# A helical minibinder against a Flavobacteriales carrier protein

The target, a carrier domain-containing protein from a Flavobacteriales bacterium: MGIHSNKILIQTEIMTKEDFFNQVEELLELEGELETNADTSIEDILEIDSLGHITLISLIKDSFGVEIKAEDFSQFDTLEDIVSKIGEANFA

The starting binder, 94 residues long: SRMARLLLGYVDDMRDFIRRRVEDPAFRALLADLSDGFRRRVLRVAGEPGATRERLVRMFGHFVNLIVNLMQEEGVPERIIEQVRRFYREFAAQ

The predicted pose of the binder on its target:
């Protein structure tokens, strides 16, 4: 009998959707302007510049380990669409 | 505001420092575009009521972290990256 078991490292800090929306609001400098939530339009919050897109891609990779490509943004109308791309199961 | 003008100077100095040490034209173009986007955001925040030193320090911290990540992916030596982090620390100490 060989040693087949591995200890699985379980991520212990799972972000809620509200936490994610608050981070988006902070990193894109939206504080105090609009309520940032699932219905927030991607066009309204991204100034269609590299900083906004790269910031959001970086946040998603750092928080969830999910890689989103710049071309994927053409698929998204709202923040809920991004949540769906990340995977609902990845949120608390 | 005085802090916003100071920050814009730090951003310009940091961009120029990196540009002199990273010669890849694609990276330089990206750096310029990101720096312009950040300057635009600093000016927007500076025009809002309640812009504070603490908010500007937080904004610059996020920007420097992003730039450092990109420099690491580019293979920039850590000694240069540490000098870039110094721009943030010096502004944060103002």
């Amino acid at each position: 009998m060989g040693i087949h078991s591995n200890k699985i490292l379980i991520q212990t800090e799972i972000m809620t959707k509200e936490d994610f929306f608050n981070q988006v609001e902070e990193l894109l400098e939206l504080e105090g302007e609009l309520e940032t939530n699932a219905d927030t339009s991607i066009e309204d919050i991204l100034e269609i510049d590299s900083l906004g897109h790269i910031t959001l891609i970086s946040l998603i990779k750092d928080s969830f380990g999910v890689e989103i490509k710049a071309e994927d943004f053409s698929q998204f109308d709202t923040l809920e669409d991004i949540v769906s791309k990340i995977g609902e199961a990845n949120f608390a | 505001s005085r802090m916003a003008r100071l920050l814009l100077g730090y951003v310009d100095d940091m961009r120029d420092f990196i540009r002199r040490r990273v010669e890849d034209p694609a990276f330089r173009a990206l750096l310029a575009d990101l720096s312009d986007g950040f300057r635009r955001r600093v000016l927007r925040v500076a025009g809002e009521p309640g812009a504070t030193r603490e908010r500007l320090v937080r904004m610059f911290g996020h920007f420097v972290n992003l730039i450092v990540n990109l420099m690491q992916e580019e293979g920039v030596p850590e000694r240069i990256i540490e000098q870039v982090r110094r721009f943030y620390r010096e502004f944060a100490a103002q």

The target site combined acidic residues (E26, E29, E31, E33 and D49) with nonpolar ones (L27, L51 and I54). The binder met it with helices 2 and 3, setting arginines against the acids and leucines and phenylalanines against the greasy surface.

All structures and binding effects here were computed, and none was measured. Each trial was compared with the incumbent, the best design up to that point.

## The contact faces of helices 2 and 3

Trial 1. The D33S+R58V variant was predicted to leave the binder far less able to bind the target. Binder D33, in helix 2, had only grazed target S50, while R58, in helix 3, had formed salt bridges with target E26 and E31. The variant had no reliable pose. Valine cannot pair with acids, a plausible cause, but the replacements were not tested separately.

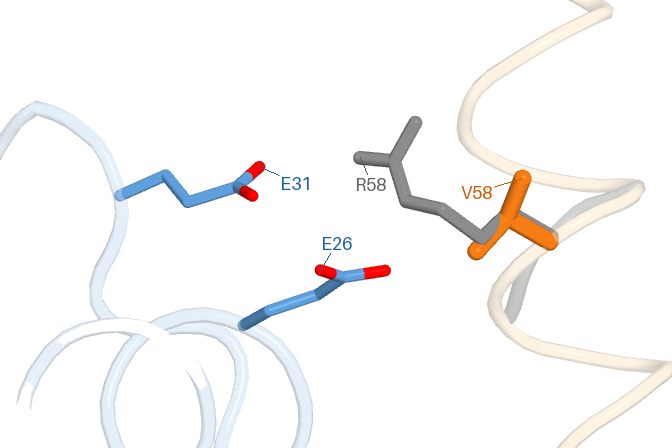
R58V laid onto the earlier pose near target E26 and E31, with the old side chain gray, the new one orange and target residues blue. Each close-up shows one of several predicted models, with close polar atoms joined by dashes; a bond that most other predictions lack is treated as absent in the text.

Trial 2. L66F appeared strongly detrimental to predicted binding. The helix 3 leucine had rested against target I54, and with phenylalanine the complex could not be modelled confidently. Both side chains are nonpolar, so the ring's size or shape was the likely problem.

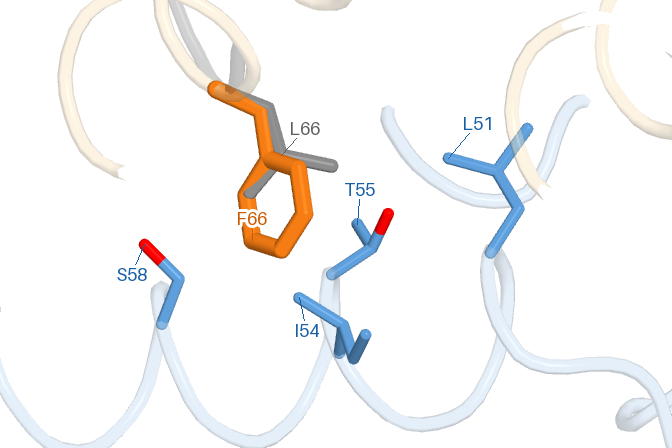
L66F laid onto the earlier pose, with target L51, I54, T55 and S58.

Trial 3. R44K gave parity in predicted affinity. In helix 2, lysine kept the salt bridge with target E33 but lost arginine's hydrogen bond to the backbone of target E29. Positive charge seemed to suffice, and the incumbent stayed.

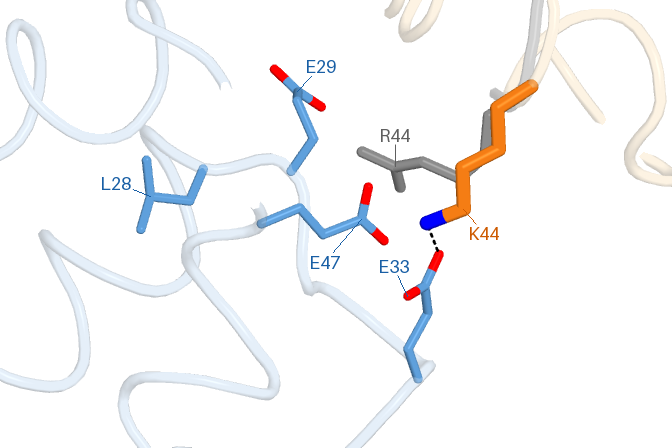
R44K with target L28, E29, E33 and E47.

Trial 4. R58K was expected to leave the binder about as able to bind as before. Lysine still paired with target E26, though no longer with E31, suggesting that the latter bridge was dispensable. The arginine was retained.

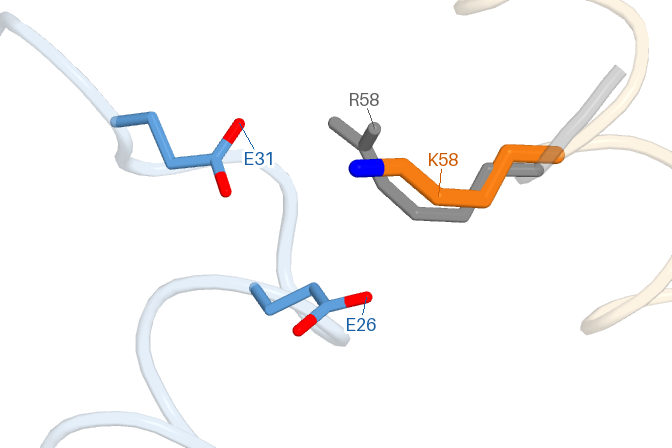
R58K with target E26 and E31.

Trial 5. R41K+M59N looked severely detrimental to modelled binding. Binder R41, in helix 2, had bridged to target D49 and leaned on L51, while M59, in helix 3, had lain against target E29. No dependable pose emerged. Lysine lacks arginine's broad, flat tip, and asparagine is shorter and more polar than methionine, so either could have spoiled the fit.

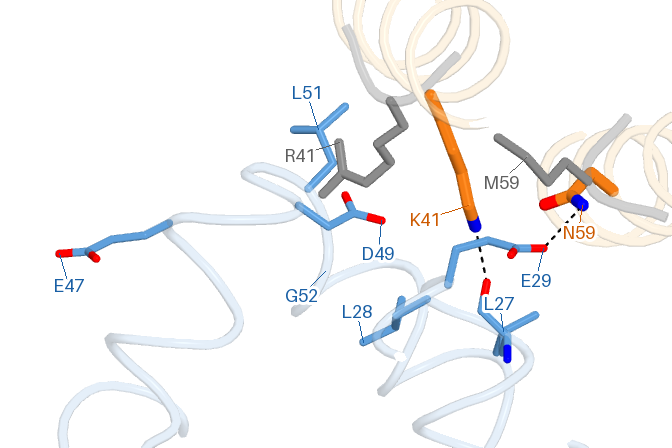
R41K+M59N with target L27, L28, E29, E47, D49, L51 and G52.

Trial 6. H62M brought a loss in predicted affinity. The helix 3 histidine had touched target E26 and L27, whereas methionine reached only L27. Binder R58 traded its bridge with target E26 for one with E29, and R44 lost its backbone hydrogen bond. A polar ring may suit this border between acid and leucine better than a flexible nonpolar chain.

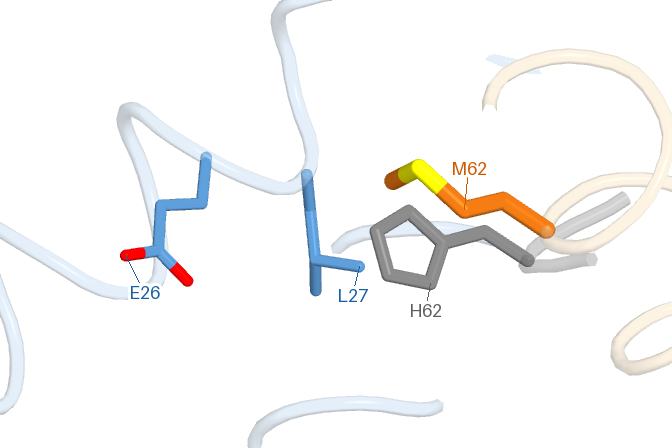
H62M with target E26 and L27.

## The acidic loop of the target

Trial 7. The E48K+M59Y variant was computed to bind about as well as the incumbent. Binder E48, in a loop, had sat near the like charge of target E33, and lysine turned that into a salt bridge. Y59 kept the packing against target E29 and hydrogen-bonded to E31. Other contacts formed too, but binder R55 lost its bridge with target E29. The added contacts brought no net benefit, and neither replacement was kept.

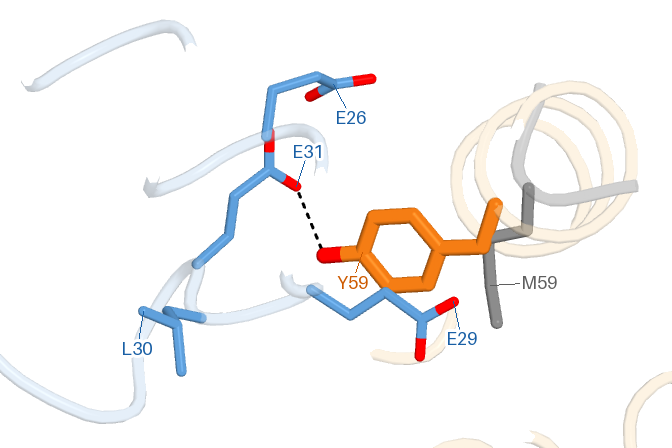
M59Y with target E26, E29, L30 and E31.

Trial 8. V45K+E48L appeared beneficial to predicted binding. Binder V45, in helix 2, had scarcely reached target E29. Lysine packed against it, hydrogen-bonded to the backbone of target E29 and E31, and bridged to E33. L48 only brushed target E33 but removed the like charge beside it, while binder R44 lost its backbone hydrogen bond. Both replacements made this face more positive, a sensible match for an acidic loop, and the pair became the incumbent.

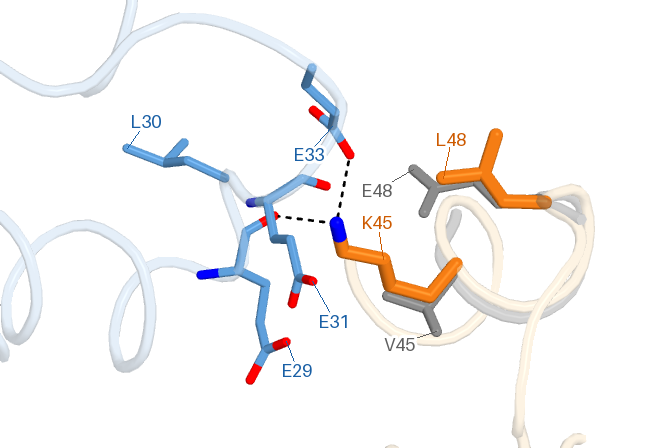
V45K+E48L with target E29, L30, E31 and E33.

## Around target S50 and L51

Trial 9. L30I+D33E produced a large loss in predicted affinity. In the incumbent's helix 2, L30 lightly touched target S50 and I54, and D33 now hydrogen-bonded to the side chain and backbone of target S50. I30 grazed only target I54, and E33 only L51. The pose shifted, gaining contacts elsewhere but lifting binder L34 off target S50 and F38 off L51. The longer acid may have misplaced its hydrogen bonds, though isoleucine's branching could also have mattered.

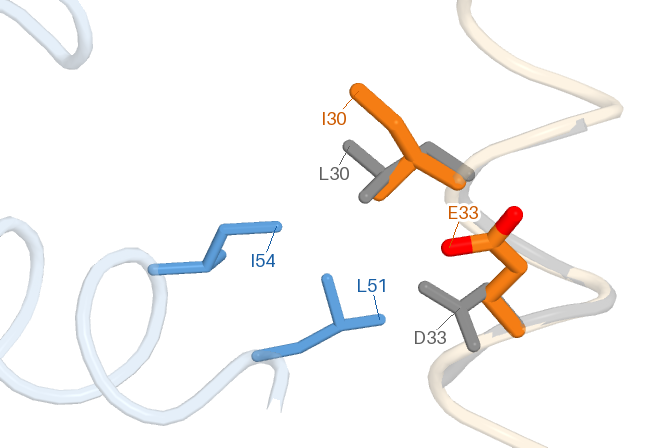
L30I+D33E with target L51 and I54, the old binder laid onto the new pose.

Trial 10. G37A+R41I was predicted to leave the binder much less able to bind. Binder G37, in helix 2, had just skimmed target D49 and L51, the residues that R41 engaged. The variant found no convincing pose. Alanine may have crowded a close approach, and isoleucine could not replace the salt bridge. As in trial 5, R41 had not changed alone, so its importance remained an inference.

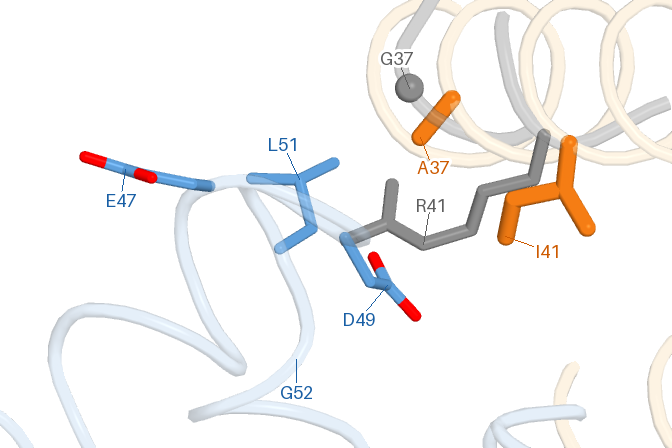
G37A+R41I with target E47, D49, L51 and G52.

## Helix 4 and the edge of helix 2

Trial 11. R89E seemed inconsequential for computed binding. Neither side chain at this helix 4 position made lasting contact with the target, which probably explains why a charge reversal was tolerated. Binder F38 slipped off target L51 without evident cost, and the incumbent stood.

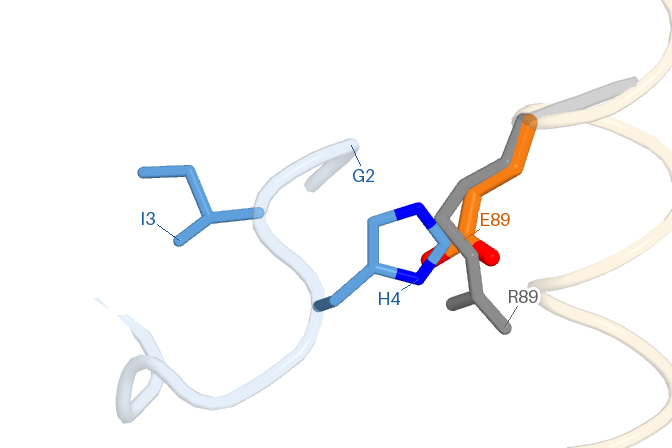
R89E with target G2, I3 and H4, the old binder laid onto the new pose.

Trial 12. A26E+R40E yielded a gain in predicted affinity. Binder position 26, in helix 2, stayed clear of the target before and after. R40 had bridged to target E47 and D49, whereas E40 hydrogen-bonded to target S50. Binder R41 gained packing against target L28 and E29 and a hydrogen bond to the L27 backbone, while binder D33, L34 and F38 lost contacts around target S50 and L51. The repositioning of R41 may have outweighed those losses, although neither replacement could be credited alone. Both were carried forward.

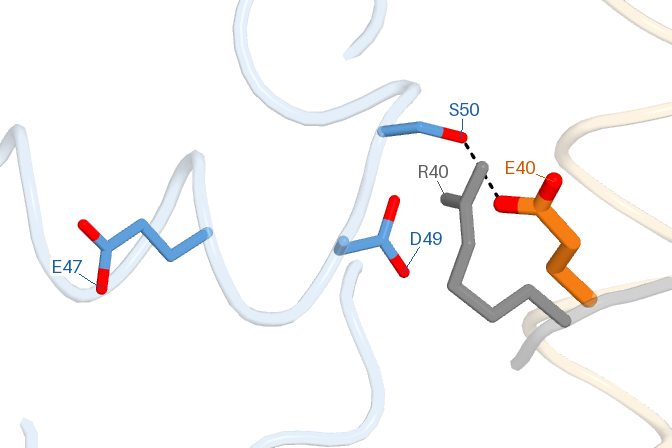
R40E with target E47, D49 and S50.

## Binder positions away from the contact surface

Trial 13. A32V was expected to leave the binder less able to bind. Neither residue at this helix 2 position held a contact with the target, yet binder R58 and H62 lost interactions with target E26, and R58 its bridge with E29. Valine favors helices less than alanine does, so the effect may have travelled through the fold.

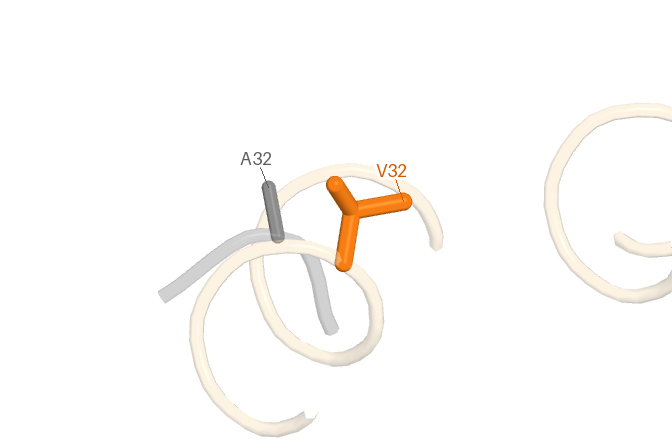
A32V, with no target residue close enough to draw.

Trial 14. F60M appeared beneficial to modelled binding. This helix 3 position also had no persistent target contact in either form. Farther along the helix, however, N69 gained a hydrogen bond to target S58, and L70 settled against target I54. Flexible methionine may have let the helix seat differently, though the contacts did not show how. F60M joined the incumbent.

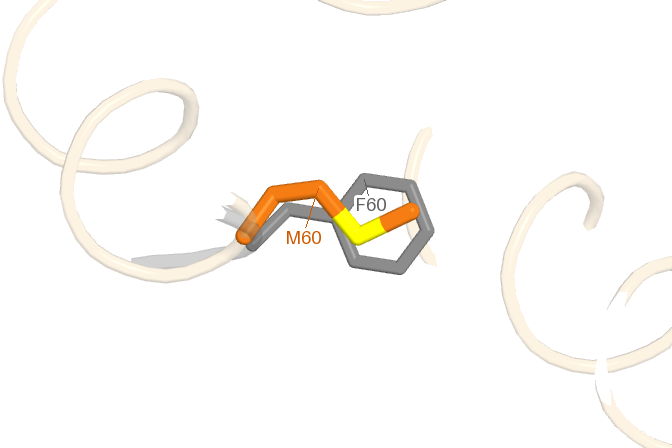
F60M, with no target residue close enough to draw.

## Binder residues facing target E29 and L51

Trial 15. K45V returned parity in predicted affinity. Valine still packed against target E29 but gave up lysine's backbone hydrogen bonds. Binder R44 gained a hydrogen bond to the target I48 backbone and L48 met target E33, while N69 and L70 lost their new contacts. Lysine was therefore dispensable in this background, a caution against giving it sole credit for trial 8. The incumbent, with K45, remained.

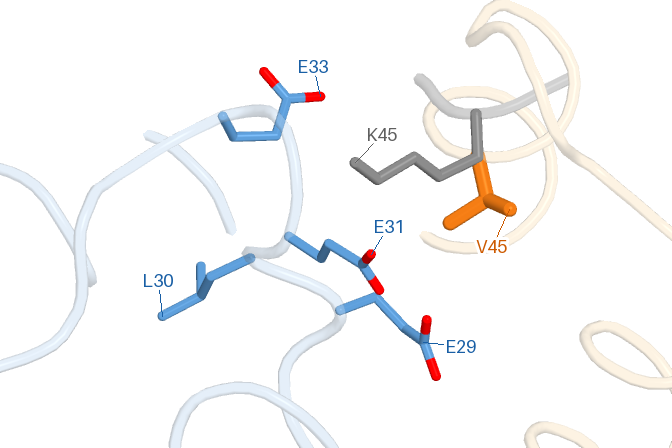
K45V with target E29, L30, E31 and E33.

Trial 16. The F38Y+R55Y variant was predicted to be far less able to bind. Binder F38, in helix 2, had been in slight contact with target L51, and R55, in helix 3, had bridged to target E29 and E31. No trustworthy pose resulted. Tyrosine at 55 removed a complementary charge and at 38 added a hydroxyl near a nonpolar surface, so either could have been responsible.

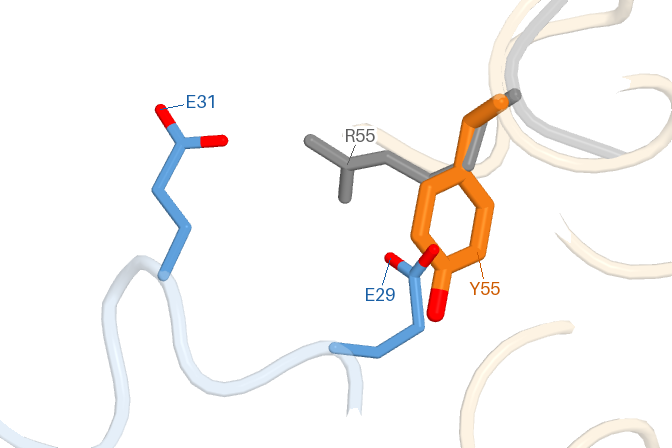
R55Y laid onto the earlier pose, with target E29 and E31.

## The complete interface

The best design came from trial 14 and carried A26E+R40E+V45K+E48L+F60M. Its interface was modelled confidently, and it was predicted to bind far better than the start.

Its sequence: SRMARLLLGYVDDMRDFIRRRVEDPEFRALLADLSDGFRERVLRKAGLPGATRERLVRMMGHFVNLIVNLMQEEGVPERIIEQVRRFYREFAAQ

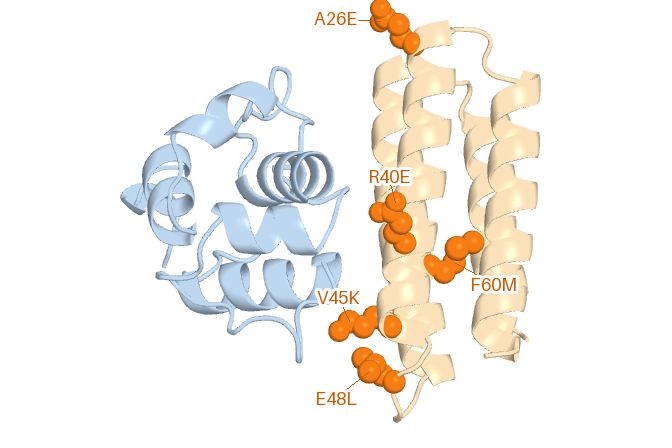
The final complex, with the target pale blue, the binder pale orange and side chains that differ from the start as orange spheres.

The predictions favored positive side chains facing the target's acids: binder R41 at D49, R44 at E33 and D49, R55 at E29 and E31, and R58 at E26. Lysine served about equally at 44 or 58, and position 45 accepted lysine or valine. Polar partners completed the rim, with binder E40 at target S50, H62 at E26, N69 at S58 and D62, and E73 at K61. Aliphatic side chains supplied packing, with binder L34 on target L51 and I54, L70 on I54, and M59 on E29. Behind the interface, methionine was preferred to phenylalanine at 60.

The predictions argued against phenylalanine at binder position 66, methionine at 62 and valine at 32. With less certainty, since these changed only in pairs, they also discouraged replacing R41, removing the charge at 55 or 58, disturbing L30 and D33, or leaving an acid at 48 beside target E33.